# Side-chain substitutions at an antibody interface with a bacterial nucleotidyltransferase

The target was a bacterial nucleotidyltransferase, possibly a single domain of it. The binding site comprised a helical surface bearing aromatic and acidic side chains, together with the neighbouring loops and strand. The binder was an antibody Fv, numbered sequentially along each chain.

Target sequence: MDQESVRDIVRRFARALRDRGIEPERMVLYGSQARGDATEASDIDVLVVSPGFAGKSYWERIDVLSEAIYAVYAPLEAVAMTPEEWRTNDSLLGDCIREGETVLEV

Starting Fv: VH: EVQLVESGAEVKKPGASVKVSCKASGYTFTYSGITWVRQAPGQGLEWMGWIPTNRGDTNYAQRLQGRVTMTTDTSTSTAYMELRSLRSDDTAVYYCARAHLLSLSGRLSFFDPWGQGTLVTVSS VL: DIQMTQSPSSLSASVGDRVTITCRASQSISNYLNWYQQKPGKAPKLLISAAIYLNSGVPSRFSGSGSGTDFTLTISSLQPDDFATYYCQQSFNAPVTFGQGTKLEIK

Predicted starting complex, target first:
């Protein structure tokens, strides 16, 4: 899958999230797609940062992400964070995402 | 409330086929996947495969490849699992479950809720 | 395929005991691990996702920990209702694999 197709999928995912009341503030492409070594079998790994996740449990976030992923019909894996969670994140996953490519920022 | 209701118990002879249904309610059927898991008497859980309900892209356990078919009918919110060429060691309880599939790889997949189970007995 | 090995296969414990059940993956699965409880004659019930997040309605005496290859389910004060078999399941990649189960018997 080429870079332009990946970015189109991410834009459609952002729209699907908006349709479900989640306004993305930042979206970061990471993993093999961001490094440029993705295969056709590779997932598209995306961080979504939105204040709309505030007050939502892990389970509520998974429900929203899953619905949006199914609406796009693409091999997406998504992680949800609030802006505060992203600013204070010091996890191993956060390290991987910090090496990623920001593809949407308000 | 999310519910999955499976079809009733079946008794089959070796060589026959069985088709178990799983009717979903309480959520948008096309926004989740369905997985099938079986459990032989006194044994652990064996994953059989899954189907994204908005697509026909199935993923089957290799042991069952060629003998299993999973389908959906979105108009009735029903998933189906058909197992062909039955053998006595296919005797098991067959569960469907709502699968939270965040990607086609199944990453961060979990199964909640589960159907009540369908006992399939294969005997001569 | 990612193999999941649970330990122990069975154990007996008394009401009030602290119980731990372990699950080891044959390769790193990050935090992509789920725990299920199954009572005789019933469907499995999701207890924990992503190693640590308790499902709705699961008592707070249940907890999960671990990442990478080694994971633990803990019951802090065993209750009679906790008699069941427990399964771990990796959610890192297809094909989905379960641990072989841990049967917990209450004395």
């Amino acid at each position: 899958m080429d870079q332009e197709s990946v970015r189109d999928i991410v834009r459609r995912f952002a729209r699907a999230l908006r349709d479900r009341g989640i306004e993305p503030e930042r979206m970061v492409l990471y993993g093999s797609q961001a490094r440029g070594d993705a295969t056709e079998a590779s997932d598209i790994d995306v961080l979504v940062v939105s204040p709309g996740f505030a007050g939502k449990s892990y389970w509520e976030r998974i429900d929203v992400l899953s619905e949006a992923i199914y609406a796009v019909y693409a091999p997406l894996e998504a992680v949800a964070m609030t802006p505060e969670e992203w600013r204070t994140n010091d996890s191993l996953l956060g390290d991987c995402i910090r090496e990623g490519e920001t593809v949407l920022e308000v | 409330e999310v519910q999955l209701v499976e079809s009733g118990a079946e008794v089959k002879k070796p060589g026959a086929s069985v088709k178990v249904s799983c009717k979903a309610s309480g959520y948008t059927f096309t926004y989740s996947g369905i997985t099938w898991v079986r459990q032989a008497p006194g044994q652990g859980l064996e994953w059989m495969g899954w189907i994204p309900t908005n697509r026909g892209d199935t993923n089957y356990a290799q042991r069952l490849q060629g003998r299993v078919t999973m389908t959906t009918d979105t108009s009735t919110s029903t998933a189906y699992m058909e197992l062909r060429s039955l053998r006595s060691d296919d005797t098991a309880v067959y569960y469907c479950a709502r699968a939270h599939l965040l990607s086609l790889s199944g990453r961060l997949s979990f199964f909640d809720p589960w159907g009540q189970g369908t006992l399939v007995t294969v005997s001569s | 395929d990612i193999q999941m090995t649970q330990s122990p296969s069975s154990l007996s414990a008394s009401v009030g005991d602290r119980v731990t059940i372990t699950c080891r993956a044959s390769q790193s699965i990050s935090n992509y691990l789920n725990w299920y409880q199954q009572k005789p004659g019933k469907a499995p019930k999701l207890l924990i996702s992503a190693a640590i997040y308790l499902n709705s309605g699961v008592p707070s005496r249940f907890s999960g920990s671990g990442s990478g290859t080694d994971f633990t389910l803990t019951i802090s004060s065993l209750q009679p209702d906790d008699f069941a078999t427990y399964y771990c399941q990796q959610s890192f990649n297809a094909p989905v694999t379960f641990g072989q189960g841990t049967k917990l018997e209450i004395k």

Every structure and binding effect described here was computed, not measured. Each round was compared with the parent sequence, the best design up to that point. Binder residues are labelled heavy or light.

## 1. Heavy P52K/R55Y/H100K

Heavy P52K/R55Y/H100K was expected to enhance affinity and became the parent sequence. In CDR-H2, heavy K52 lay against target Y70 and Y73, where proline had only grazed Y70. Heavy Y55 kept the arginine's contact with target Y73, reached Y70, and hydrogen-bonded to the backbone of Y70 and A71. In CDR-H3, heavy K100 turned a marginal contact into a salt bridge with target D63.

Better aromatic coverage and charge pairing plausibly outweighed the loss of hydrogen bonds from heavy S103 and S105 to target D43, although no substitution could be credited individually.

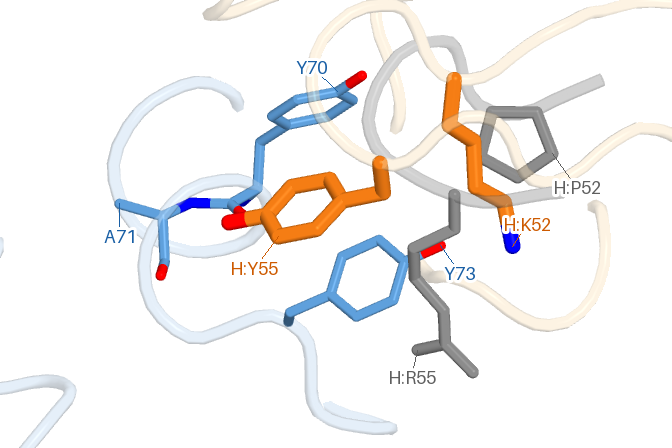
Heavy R55Y and P52K, with old side chains in gray, new ones in orange, and target Y70, A71 and Y73 in blue. These views use one predicted model apiece and draw its polar contacts as dashes; the text follows the consensus of the predictions, so the two can differ.

## 2. Light Y32K

Light Y32K, in CDR-L1, was predicted to be neutral and was not retained. A salt bridge to target E77 replaced the tyrosine's hydrogen bond, apparently exchanging one polar contact for another of similar value.

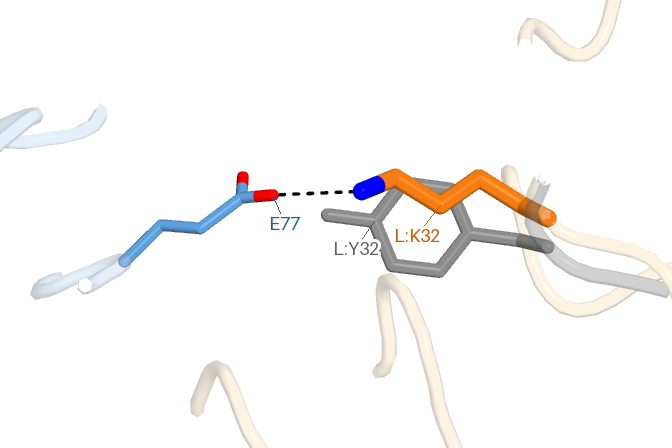
Light Y32K beside target E77.

## 3. Heavy K100Q with light Y32H

Combining heavy K100Q with light Y32H was expected to reduce affinity, so the parent sequence stood. Glutamine offered target D63 only a hydrogen bond in place of the salt bridge, and histidine scarcely reached target E77. Heavy Y31 also lost a hydrogen bond to target R20. The missing charge pair was a plausible cause, but was not tested alone.

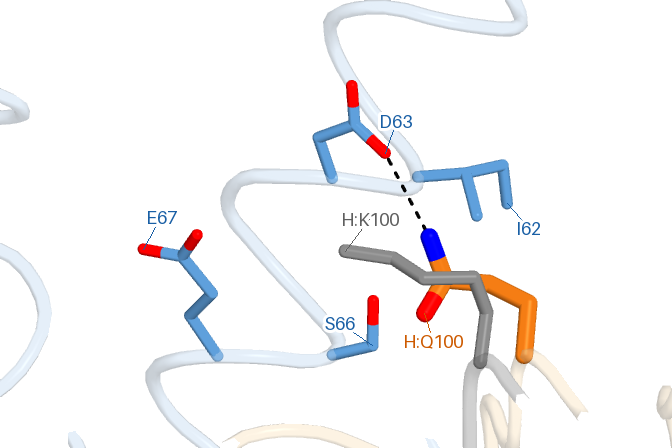
Heavy K100Q with target I62, D63, S66 and E67.

## 4. Heavy Y31F/S32R/Y55P

Heavy Y31F/S32R/Y55P was predicted to be strongly deleterious and was discarded. In CDR-H1, heavy F31 stayed against target E67 but, lacking a hydroxyl, lost the bond to R20. Heavy R32 formed a salt bridge with target D63 while giving up a backbone hydrogen bond to Y70. Heavy P55 retained only the contact with target Y73. The new charge pair seemingly could not compensate for the weakened hold around Y70.

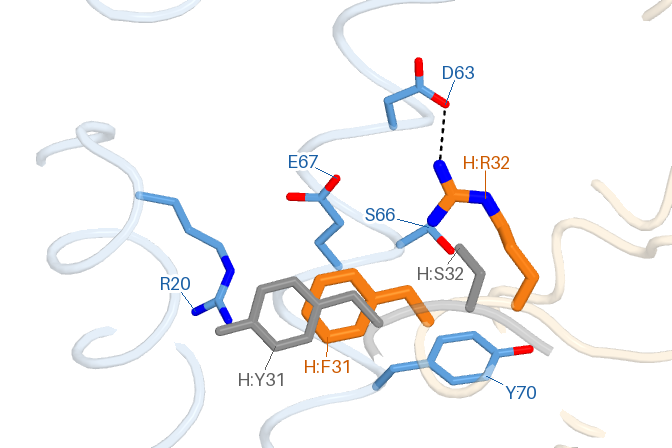
Heavy Y31F and S32R with target R20, D63, S66, E67 and Y70.

## 5. Heavy G33Y/R107D/S109I

A large reduction in affinity was expected for heavy G33Y/R107D/S109I, which was rejected. No reliable binding pose emerged, so only the old contacts offered clues. Heavy R107 in CDR-H3 had formed salt bridges with target D43 and E77, both of which an aspartate would tend to repel. Tyrosine may also have crowded heavy position 33, beside target Y70. Heavy S109 had made no persistent contact.

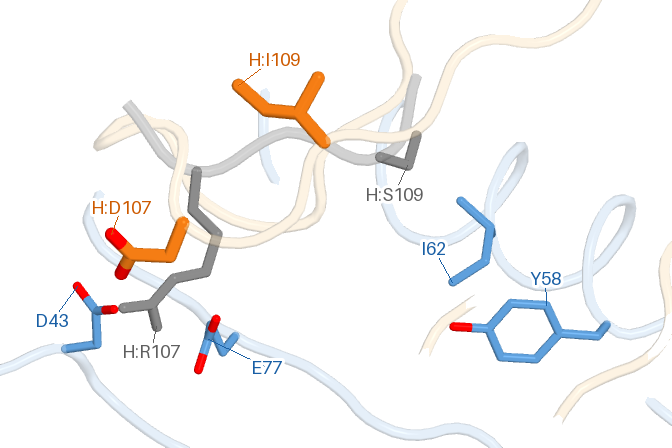
Heavy R107D and S109I with target D43, Y58, I62 and E77.

## 6. Heavy D57W/K100E/S103V

Heavy D57W/K100E/S103V was set aside, having been predicted to be highly deleterious. The complex could not be modelled with confidence. In the parent sequence, heavy D57 in CDR-H2 had rested against target Y73 and hydrogen-bonded to it, whereas heavy S103 had only skimmed the surface. Bulky tryptophan may have disturbed the Y73 contact, and glutamate at heavy 100 would have faced target D63 with a like charge.

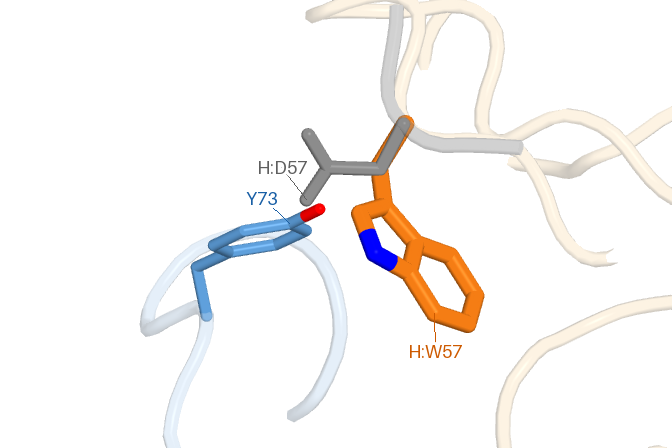
Heavy D57W near target Y73, with the variant superimposed on the earlier design's pose.

## 7. Heavy L104A with light Y53I

Heavy L104A together with light Y53I was expected to reduce affinity sharply and was not kept. The binding mode was left uncertain. Heavy L104 in CDR-H3 had covered target Y73 and A74, and light Y53 in CDR-L2 had lain against target Y58 and W59. Smaller side chains probably buried less surface at these two ends of the site, though their effects were not separable.

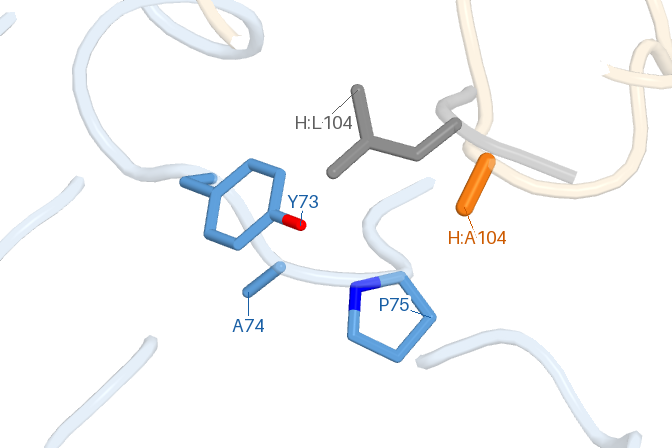
Heavy L104A with target Y73, A74 and P75.

## 8. Heavy Y31M with light N55R

The pairing of heavy Y31M and light N55R was predicted to be beneficial and formed the new parent sequence. Methionine gave up target R20, kept E67 and reached A71, perhaps because its flexible, nonpolar chain fitted the helix surface. In CDR-L2, arginine lay against target W59 as asparagine had, but could add a cation–π attraction. Light S49 and A50 lost contacts with target Y58. Either substitution, or both, could have supplied the gain.

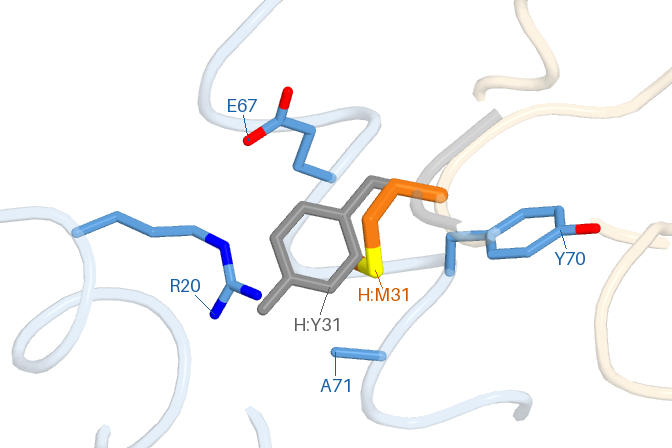
Heavy Y31M with target R20, E67, Y70 and A71.

## 9. Light Y32E

Light Y32E was expected to leave affinity essentially unchanged and was not adopted. The hydrogen bond to target E77 disappeared, while light S49 regained one to target Y58. With both lysine and glutamate tolerated, light position 32 appeared to contribute little.

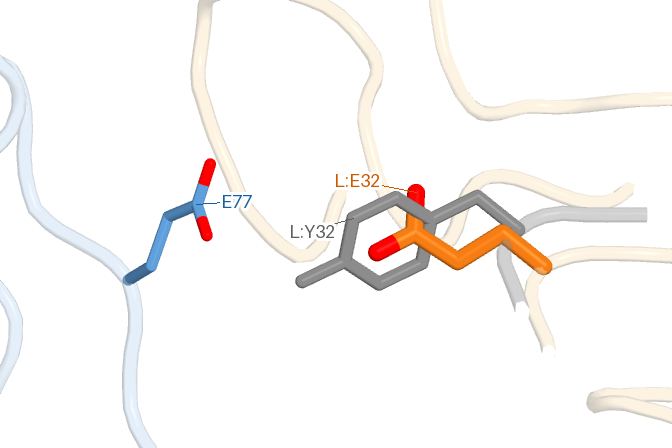
Light Y32E and target E77.

## 10. Heavy L102S with light Y32H/Y53F

Heavy L102S with light Y32H/Y53F was predicted to be severely deleterious, and the parent sequence was kept. In CDR-H3, leucine had sat against target I62 and S66, whereas serine only brushed I69, L76 and E77. Light H32 preserved the hydrogen bond to target E77, and light F53 still met Y58 and W59. Loss of the leucine's hydrophobic contact was therefore the likeliest explanation, though it was not isolated.

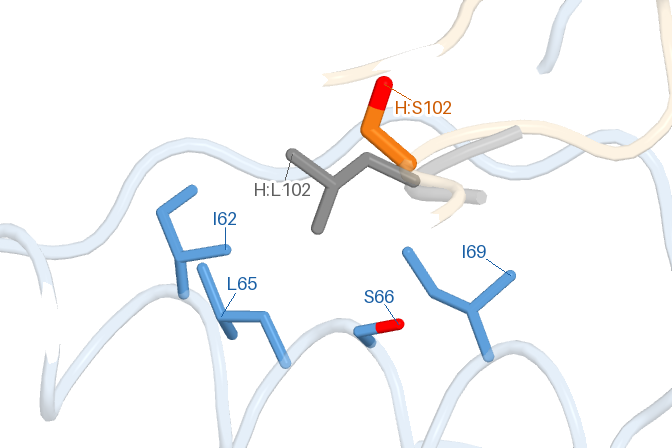
Heavy L102S with target I62, L65, S66 and I69.

## 11. Light R55E

On its own, light R55E was expected to reduce affinity and was dropped. Arginine had rested against target W59, with which glutamate made only a glancing contact. A carboxylate is poorly suited to the electron-rich face of an indole, which may explain why the earlier asparagine and the arginine both made closer contact.

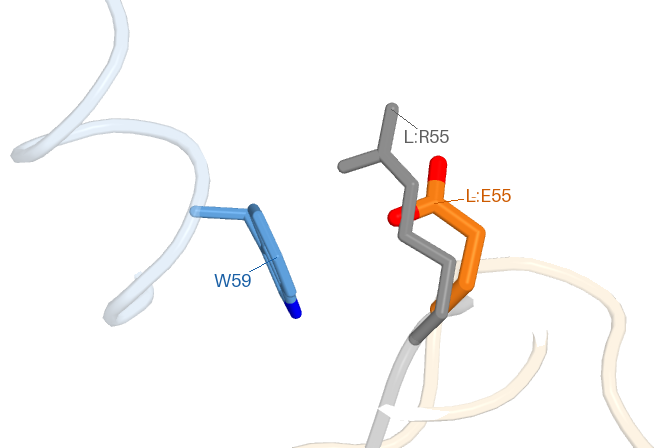
Light R55E beside target W59.

## 12. Heavy L104Y

Heavy L104Y was predicted to be deleterious and was not carried forward. Tyrosine retained the contacts with target Y73 and A74, reached P75, and added a hydrogen bond to Y73 and a backbone–backbone bond to L76. However, heavy K52 lost target Y73 and heavy Y55 lost Y70, although heavy N54 and L101 picked up Y70. The larger ring may have bought its local contacts by disturbing CDR-H2.

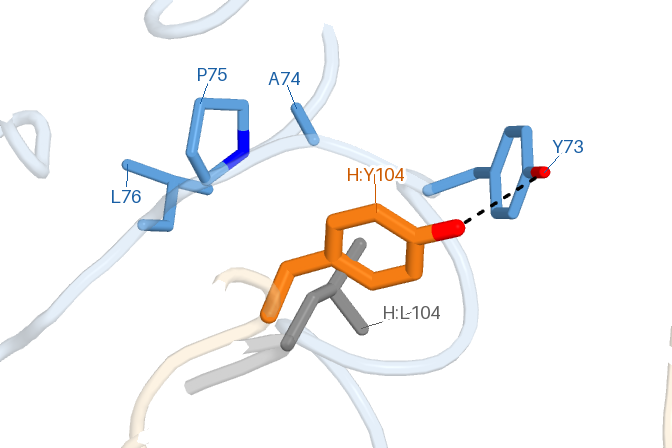
Heavy L104Y with target Y73, A74, P75 and L76.

## 13. Heavy L101W

For heavy L101W, in CDR-H3, the predicted effect was neutral, leaving the parent sequence in place. The backbone hydrogen bond to target S66 persisted, and the indole settled against Y70. This added contact brought no evident benefit.

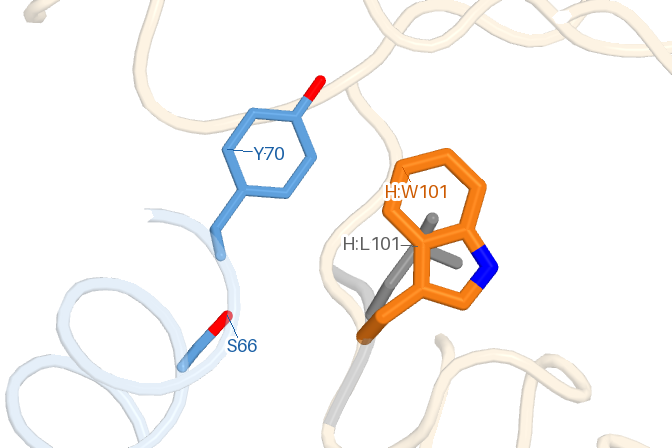
Heavy L101W with target S66 and Y70.

## 14. Light V96W

Light V96W, in CDR-L3, was expected to enhance affinity and joined the parent sequence. Neither side chain touched the target consistently, so the contacts did not explain the result. Tryptophan might have supported the neighbouring loops, but this remained conjecture.

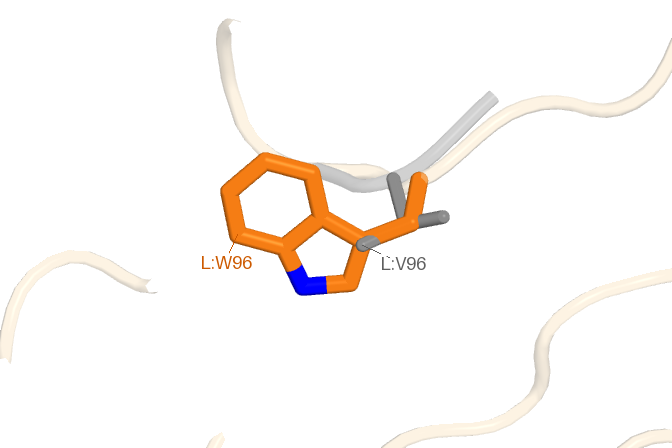
Light V96W, with no target residue close enough to be drawn.

## 15. Heavy T53A/L101Y with light S56Y

Heavy T53A/L101Y with light S56Y was predicted to be deleterious and was rejected. Heavy positions 53 (CDR-H2) and 101 kept their backbone hydrogen bonds to target Y70 and S66, respectively. However, heavy Y101 lacked the contact that leucine made with Y70 in this parent, and heavy L102 lost S66. In CDR-L2, light Y56 gained a hydrogen bond to target S57 and closer contact with W59, evidently without offsetting the losses.

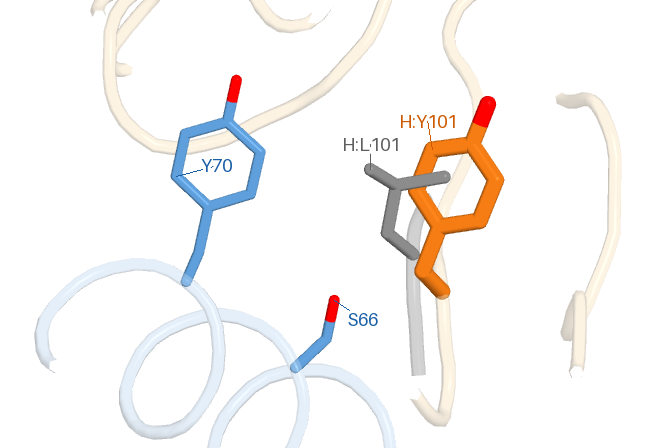
Heavy L101Y with target S66 and Y70.

## 16. Heavy T53A/L101Y

Without the light-chain substitution, heavy T53A/L101Y was also expected to reduce affinity and was not retained. Both backbone hydrogen bonds survived, and heavy Y101 now contacted target Y70, so the contacts offered no clear explanation. The pair was sufficient for a predicted loss, but which member caused it was unresolved.

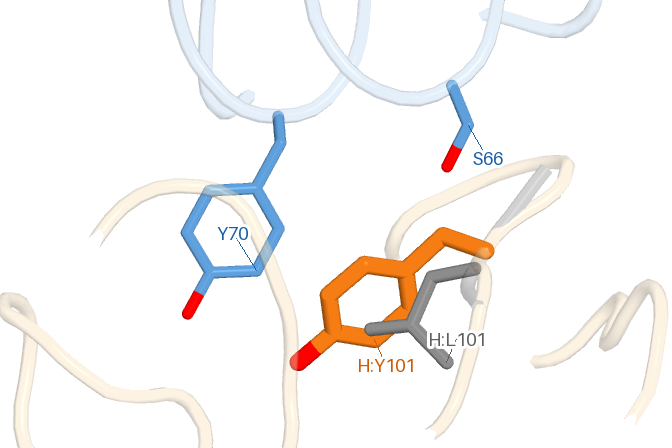
Heavy L101Y shown against target S66 and Y70.

## The resulting design and the target's preferences

The best design, from round 14, carried heavy Y31M/P52K/R55Y/H100K and light N55R/V96W. It had a confidently modelled interface and was expected to enhance affinity greatly over the starting Fv.

Final Fv: VH: EVQLVESGAEVKKPGASVKVSCKASGYTFTMSGITWVRQAPGQGLEWMGWIKTNYGDTNYAQRLQGRVTMTTDTSTSTAYMELRSLRSDDTAVYYCARAKLLSLSGRLSFFDPWGQGTLVTVSS VL: DIQMTQSPSSLSASVGDRVTITCRASQSISNYLNWYQQKPGKAPKLLISAAIYLRSGVPSRFSGSGSGTDFTLTISSLQPDDFATYYCQQSFNAPWTFGQGTKLEIK

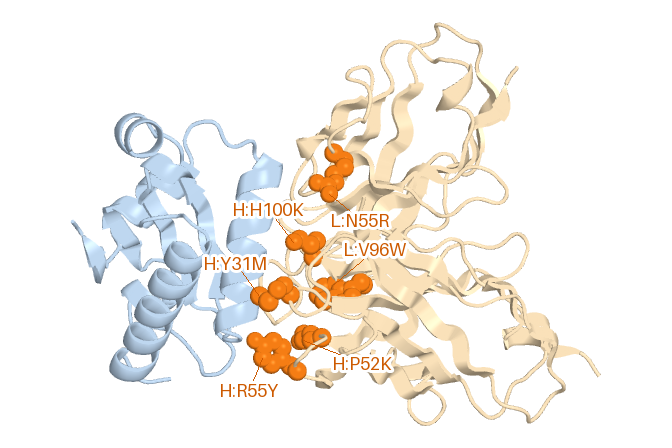
The final complex, with the target in pale blue, the binder in pale orange, and side chains that differ from the start as orange spheres.

The predictions favored a binder that covered both aromatic ends of the site. Around target Y70, A71 and Y73, this meant long or aromatic side chains at heavy M31, K52 and Y55, a hydrogen-bonding partner at heavy D57, and backbone bonds from heavy S32 and T53. At target Y58 and W59, it meant light Y53 and R55, accompanied by light L46 and heavy F110 against W59.

Between these ends, the favored designs paired heavy K100 with target D63, placed a hydrophobic leucine at heavy 102 against I62, and kept a medium-sized leucine at heavy 104. Tryptophan was preferred to valine at light 96 despite making no steady contact, while light 32 accepted either charge.

The predictions argued against glutamate at light 55 and tyrosine at heavy 104. Less directly, since the evidence came from combined substitutions, they also disfavored acidic residues at heavy 100 and 107, smaller side chains at heavy 102 and 104, proline at heavy 55, and the heavy T53A/L101Y pair.